The binder covered a varied surface of the bacteriocin-protection protein: an exposed strand edge, a helix bearing aromatic side chains, and a polar region rich in arginine and lysine. All structures and outcomes here are computed predictions, not measurements, and only experiments could confirm them.

Target sequence: MTPGADRPILRLADADAWRSWLEENSASNSGVQLALAKGSAKGIRYAEALDEALCFGWIDGRKQSLSETEWLQTFTPRRAKSIWSKRNREHVERLEREGRMTDAGRGEVARAKADGRWDAAYAGSSTIEVPDDLAAALAASPEATAMFGTLTSQNRFAILFRIGNVKRAETRARKIAEYVAMLERGDTIYPQLRRE

Starting minibinder, 91 residues: MEIKLKIAPGNKIVIEFKSEDEIFEVILDYEQLKSNGKKYLLSKLKKLVKENDLSDDEIDFIVESAKYFGEYLGIEVDPEKLREILEKERQ

Modelled complex:
Amino acid sequence: MTPGADRPILRLADADAWRSWLEENSASNSGVQLALAKGSAKGIRYAEALDEALCFGWIDGRKQSLSETEWLQTFTPRRAKSIWSKRNREHVERLEREGRMTDAGRGEVARAKADGRWDAAYAGSSTIEVPDDLAAALAASPEATAMFGTLTSQNRFAILFRIGNVKRAETRARKIAEYVAMLERGDTIYPQLRRE
Amino acid sequence: MEIKLKIAPGNKIVIEFKSEDEIFEVILDYEQLKSNGKKYLLSKLKKLVKENDLSDDEIDFIVESAKYFGEYLGIEVDPEKLREILEKERQ
Repeated sequence: MTPGADRPILRLADADAWRSWLEENSASNSGVQLALAKGSAKGIRYAEALDEALCFGWIDGRKQSLSETEWLQTFTPRRAKSIWSKRNREHVERLEREGRMTDAGRGEVARAKADGRWDAAYAGSSTIEVPDDLAAALAASPEATAMFGTLTSQNRFAILFRIGNVKRAETRARKIAEYVAMLERGDTIYPQLRRE
Repeated sequence: MEIKLKIAPGNKIVIEFKSEDEIFEVILDYEQLKSNGKKYLLSKLKKLVKENDLSDDEIDFIVESAKYFGEYLGIEVDPEKLREILEKERQ
């Protein structure tokens, strides 16, 4: 017996039946495993199932093979802080234009917009942490700060890795001073072809 | 939604995939990353997916983020191919 795998299995004839189930149950139910067709088998396909789930503020999860002809796909209500991918934001925008979204689905979109999750996911970002001691040293040098802002990802990583990997405080402080001075001169660890 | 890359002592690179409710974490050994590159990164991402009940949104977020982490790590990432690989691991 697999923990968390005991959600009820739901077998339905088609996507319309899945939508009808969601209309009746999505507000009170905590999740199901929906049987989806594999390969050339007849039945509900993942894309249709996801579209209907999104209309009601539900989302997919893990899937598992049930047989040669069926997958079991977990669908649950979105959690209050669940993320929104670009693909699913695009799906929801299309579903709204098609007149298929429900108030439940719109409610999840509105919540994501109100707490910033919608716009943040659009920005798609990754950041490498600049530790406080380096940040302070850069802030004390306008020249180094400006140069740090021009670094390629490779050069930024190289500086941060070489500082972050140092265990001794005295060595770390000396490395920070060295890299700040390097930046003040306009030098980099690796060649950069772009100029400010 | 936030992705944070940190450097830790002992040649460790930590990638955090962070929301208010949950943090998913991948810890990379830099020497193994240098030696094995993309293969090593993929194995760690597969493990993350296998050990967690990730939604379609969370998979897409990891895939979208991999271009930016690949840039820092010197690894070229094909997002569509990565998505296919990670979807298979959700089983």

Each substitution was made in the incumbent, the best binder so far, and judged against it.

## Step 1: Position 60

D60->L, in the binder's third helix, left the ranking essentially unchanged. Aspartate had rested against target S85 and R87, whereas leucine only grazed R87. Binder E58 gained a salt bridge to target R79, perhaps offsetting the losses. The starting design remained the incumbent.

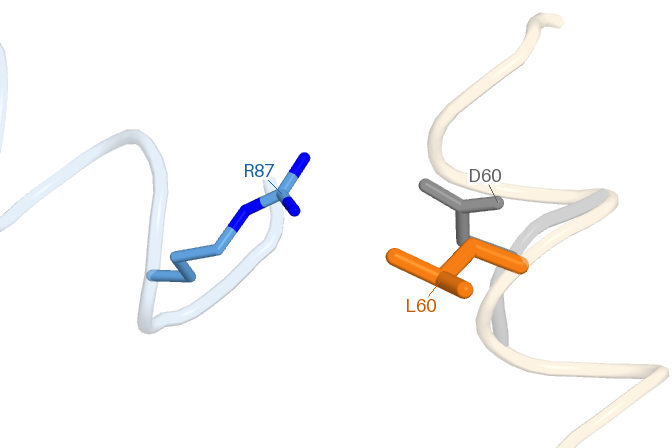
D60->L near target R87, with the old binder overlaid on the new pose, the old side chain gray, the new one orange and target residues blue. Only one of the repeated predictions is pictured each time, with dashes for its possible hydrogen bonds; only those that persist from model to model count as bonds in the text.

## Step 2: Position 68

Y68->L was expected neither to help nor to hurt, and was set aside. On the third helix, tyrosine had brushed target G124, while leucine settled against target S126, apparently an even exchange.

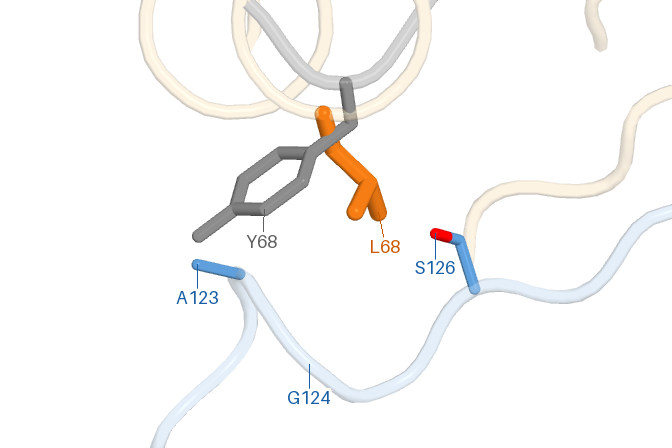
Y68->L beside target A123, G124 and S126.

## Step 3: Position 30

With Y30->I in the first helix, the design ranked about level, so tyrosine stayed. Its ring had lain against target F157 and F161; isoleucine reached only F161. The binder also shifted, bringing its Y68 against target S153 and F157, which may have compensated.

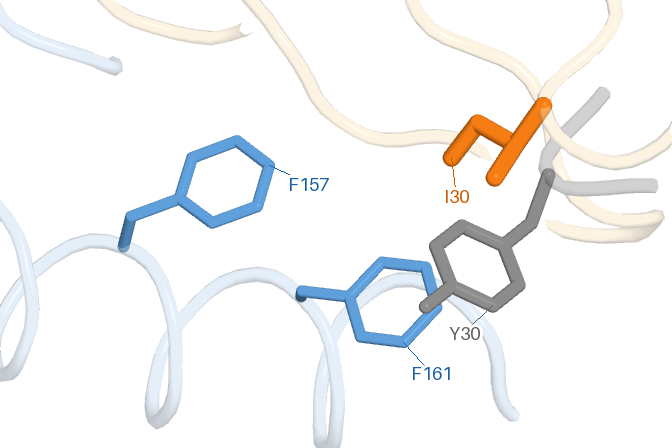
Y30->I with target F157 and F161.

## Step 4: Position 13

I13->W, in the second strand, was expected to reduce affinity and was rejected. Isoleucine had contacted target F157, but the variant could not be placed reliably on the target. Tryptophan may simply have been too bulky for this site.

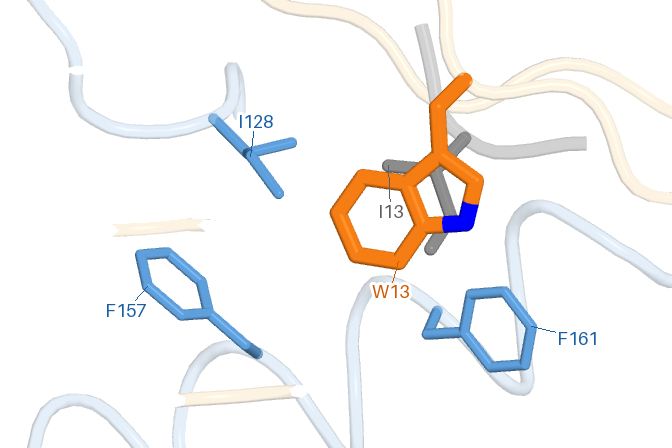
I13->W near target I128, F157 and F161.

## Step 5: Position 83

Reversing a charge on the fourth helix, R83->D, made no appreciable difference to predicted binding. A salt bridge to target R87 replaced a pairing of positive charges, while binder D56 lost its hydrogen bond to target N88. Despite the complementary charges, the substitution was not kept.

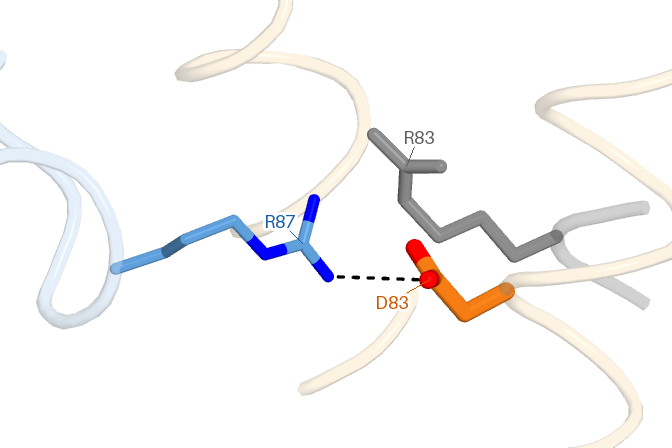
R83->D facing target R87.

## Step 6: Position 5

L5->A ranked alongside the incumbent without replacing it. Leucine, in the first strand, had touched target I128 while its backbone hydrogen-bonded to target T127 and E129. Alanine could in principle preserve that backbone pairing, but the variant's placement was uncertain, leaving its apparent tolerance in doubt.

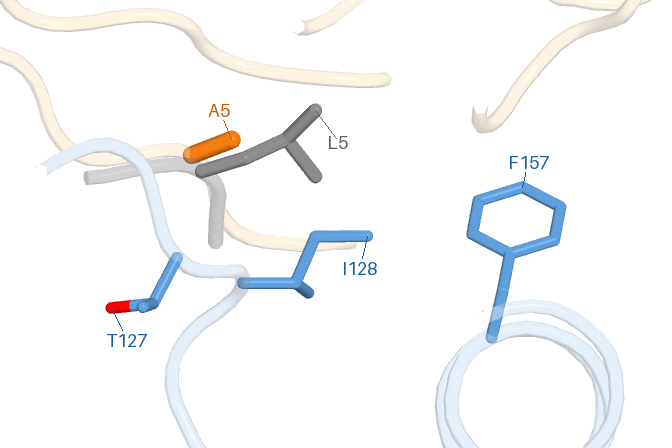
L5->A near target T127, I128 and F157.

## Step 7: Position 30 again

The Y30->E variant was predicted to bind more weakly and was discarded. No dependable arrangement of the complex emerged. Since both tyrosine and isoleucine had served here, the patch around target F157 and F161 probably preferred a hydrophobic partner to a carboxylate, which is costly to remove from water.

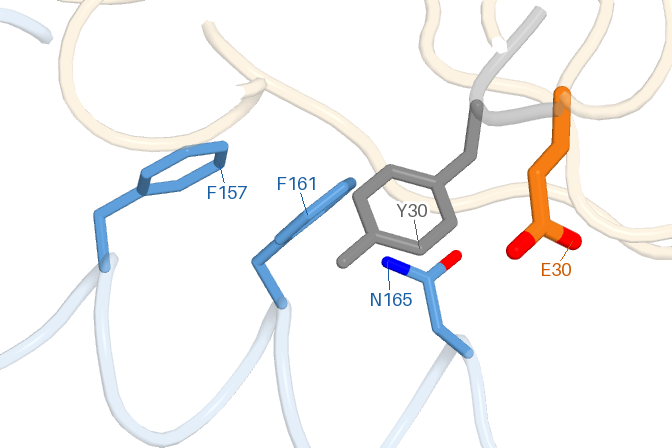
Y30->E near target F157, F161 and N165.

## Step 8: Position 87

With E87->M the modelled interface improved, and this variant became the incumbent. From the fourth helix, glutamate had scarcely reached target K63. Methionine lay against target Y46, its flexible, nonpolar chain plausibly suiting the aromatic ring. Binder I3 also gained a backbone hydrogen bond to target S125.

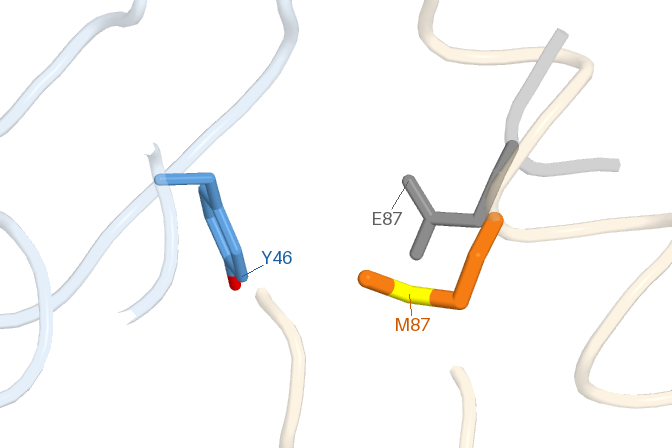
E87->M beside target Y46.

## Step 9: Position 58

E58->R, in the third helix, had little effect on the ranking and was not retained. Glutamate had leaned on target I83, whereas arginine found no consistent partner. Binder D53 and D56 lost hydrogen bonds to target R62 and D60, respectively, so the contacts did not explain the level result.

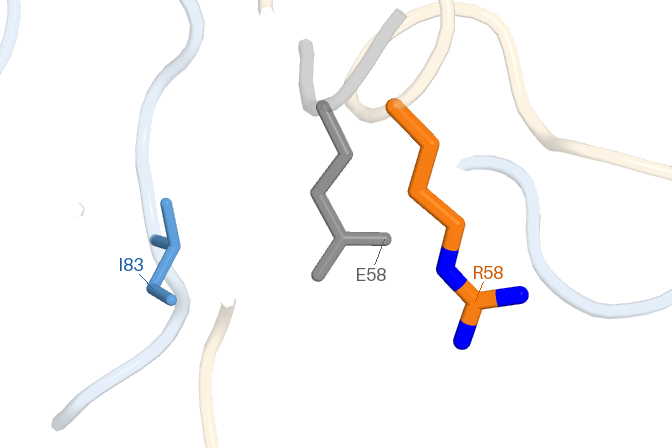
E58->R near target I83.

## Step 10: Position 3

I3->S was expected to enhance affinity greatly and was carried forward. Both residues paired through the backbone with target S125 and T127, but serine added a hydrogen bond to target S126. Its small hydroxyl-bearing side chain probably fitted this polar strand edge better than branched isoleucine. Elsewhere, binder F69 came against target I128.

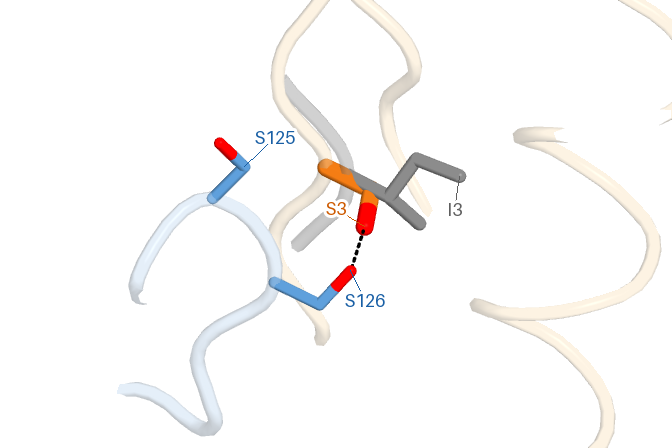
I3->S alongside target S125 and S126.

## Step 11: Position 19

S19->R, in the second strand, ranked higher and gave a new incumbent. Serine had made no lasting contact, and arginine sat near the similarly charged target R79, which did not account for the gain. The benefit may have been indirect: binder I7 reached target L160, binder D56 hydrogen-bonded to target N88, and binder R90 formed a backbone hydrogen bond with target K63.

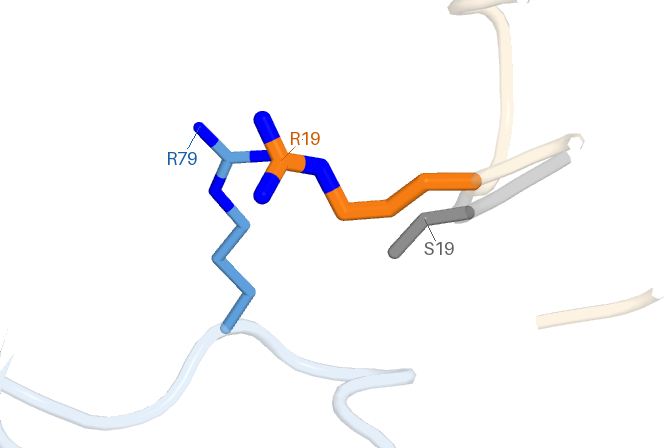
S19->R near target R79.

## Step 12: Position 55

With S55->N, predicted binding held steady, and serine was kept. In this loop it had skimmed target I59, D60 and G61. Asparagine made fuller contact with I59, but binder E22 lost its salt bridge to target R79, possibly cancelling any benefit.

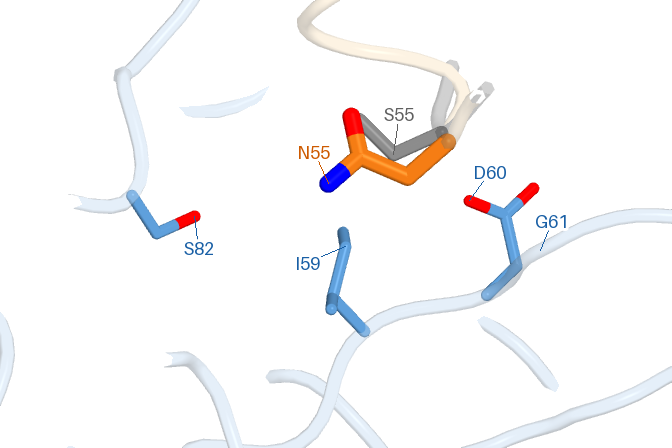
S55->N with target I59, D60, G61 and S82.

## Step 13: Positions 4 and 56

Together, K4->Q and D56->S were expected to help, and both entered the incumbent. In the first strand, glutamine preserved the contact with target E129 and added a hydrogen bond to target T127.

In the third helix, aspartate had held a negative charge beside target D60. Serine hydrogen-bonded to that residue and kept the bond to target N88, though it gave up the one to target Y46. Relief of repulsion and the added strand contact were both plausible contributors, but neither substitution was tested alone.

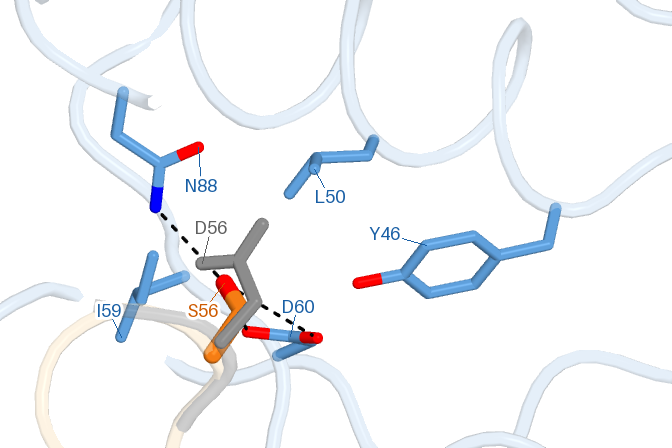
D56->S among target Y46, L50, I59, D60 and N88.

## Step 14: Position 53

With D53->E the modelled interface deteriorated, so aspartate stayed. Both loop residues touched target R62, but the longer glutamate lost the hydrogen bond to its backbone. Side-chain length seemed to matter, although the same bond had disappeared without penalty in step 9, making its loss an incomplete explanation.

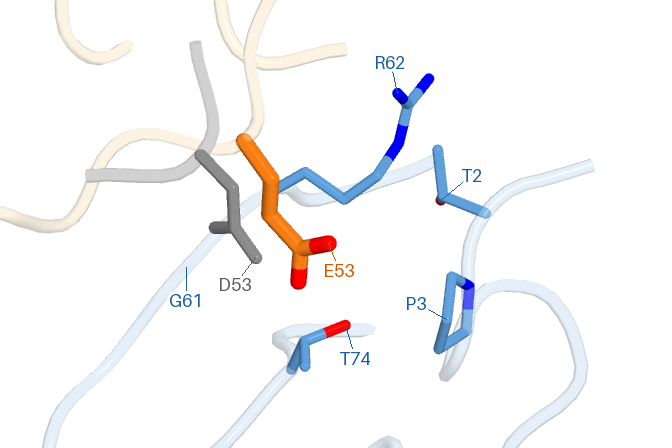
D53->E near target G61, R62 and T74.

## Step 15: Position 57

D57->Y was predicted to weaken binding severely and was rejected. This third-helix aspartate had formed a salt bridge with target R78 and hydrogen bonds with target S85 and N88. Tyrosine lost these bonds while reaching target L54, I59 and H91, and the pairing of the binder's first strand also changed. A large neutral ring apparently could not replace a compact carboxylate without disturbing the wider interface.

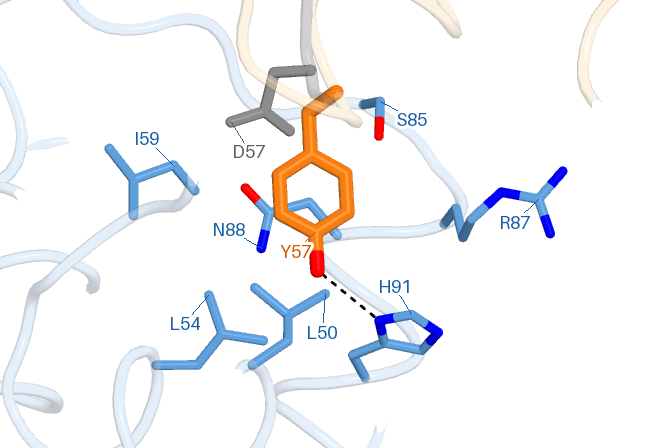
D57->Y among target L54, I59, S85, R87, N88 and H91.

## Step 16: Positions 73 and 90

The combination of L73->M and R90->Y ranked about equal to the incumbent, and neither was adopted. Methionine maintained the third helix's contact with target F157. Near the binder's C terminus, arginine's salt bridge to target D60 and hydrogen bonds to target G61 and K63 gave way to tyrosine lying across target K63, Q64, S65 and W71. Packing may have balanced the lost polar bonds, though the separate effects were unknown.

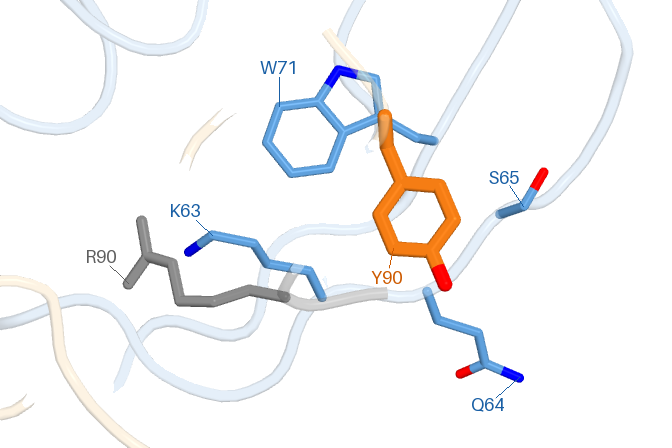
R90->Y near target K63, Q64, S65 and W71, with the old binder overlaid on the new pose.

## The resulting design

The best design was the incumbent from step 13, carrying I3->S, K4->Q, S19->R, D56->S and E87->M. It ranked far above the start, and its interface was predicted with confidence.

Final sequence: MESQLKIAPGNKIVIEFKREDEIFEVILDYEQLKSNGKKYLLSKLKKLVKENDLSSDEIDFIVESAKYFGEYLGIEVDPEKLREILMKERQ

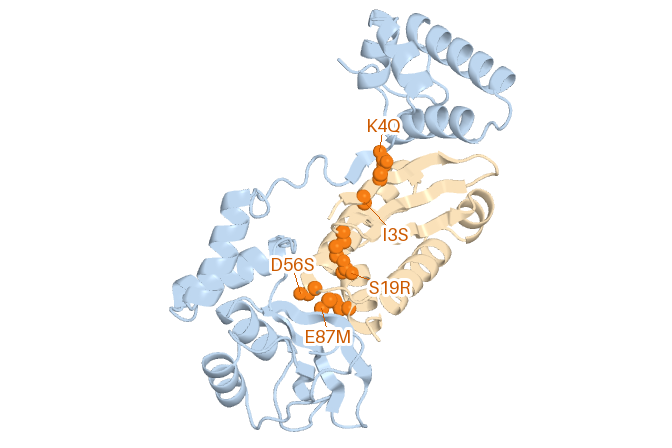
The final complex, with the target pale blue, the binder pale orange and side chains that differ from the start as orange spheres.

The predictions favored a binder strand paired through positions 3 and 5 with target S125, T127 and E129, with serine at position 3 to bond to target S126. Hydrophobic binder residues I7, I13, Y30, Y72 and L73 covered the patch around target F157 and F161, while methionine at binder position 87 suited target Y46.

In the polar region, the models preferred aspartate at binder position 57, engaging target R78, S85 and N88, and at position 53, beside target R62. Binder Q4 and S56 were favored as a pair, and binder R19 for less evident reasons. The choices predicted to hurt, and so best avoided, were tryptophan at position 13, a negative charge at 30, a longer acid at 53, a return to isoleucine at 3, and a bulky aromatic ring in place of the aspartate at 57.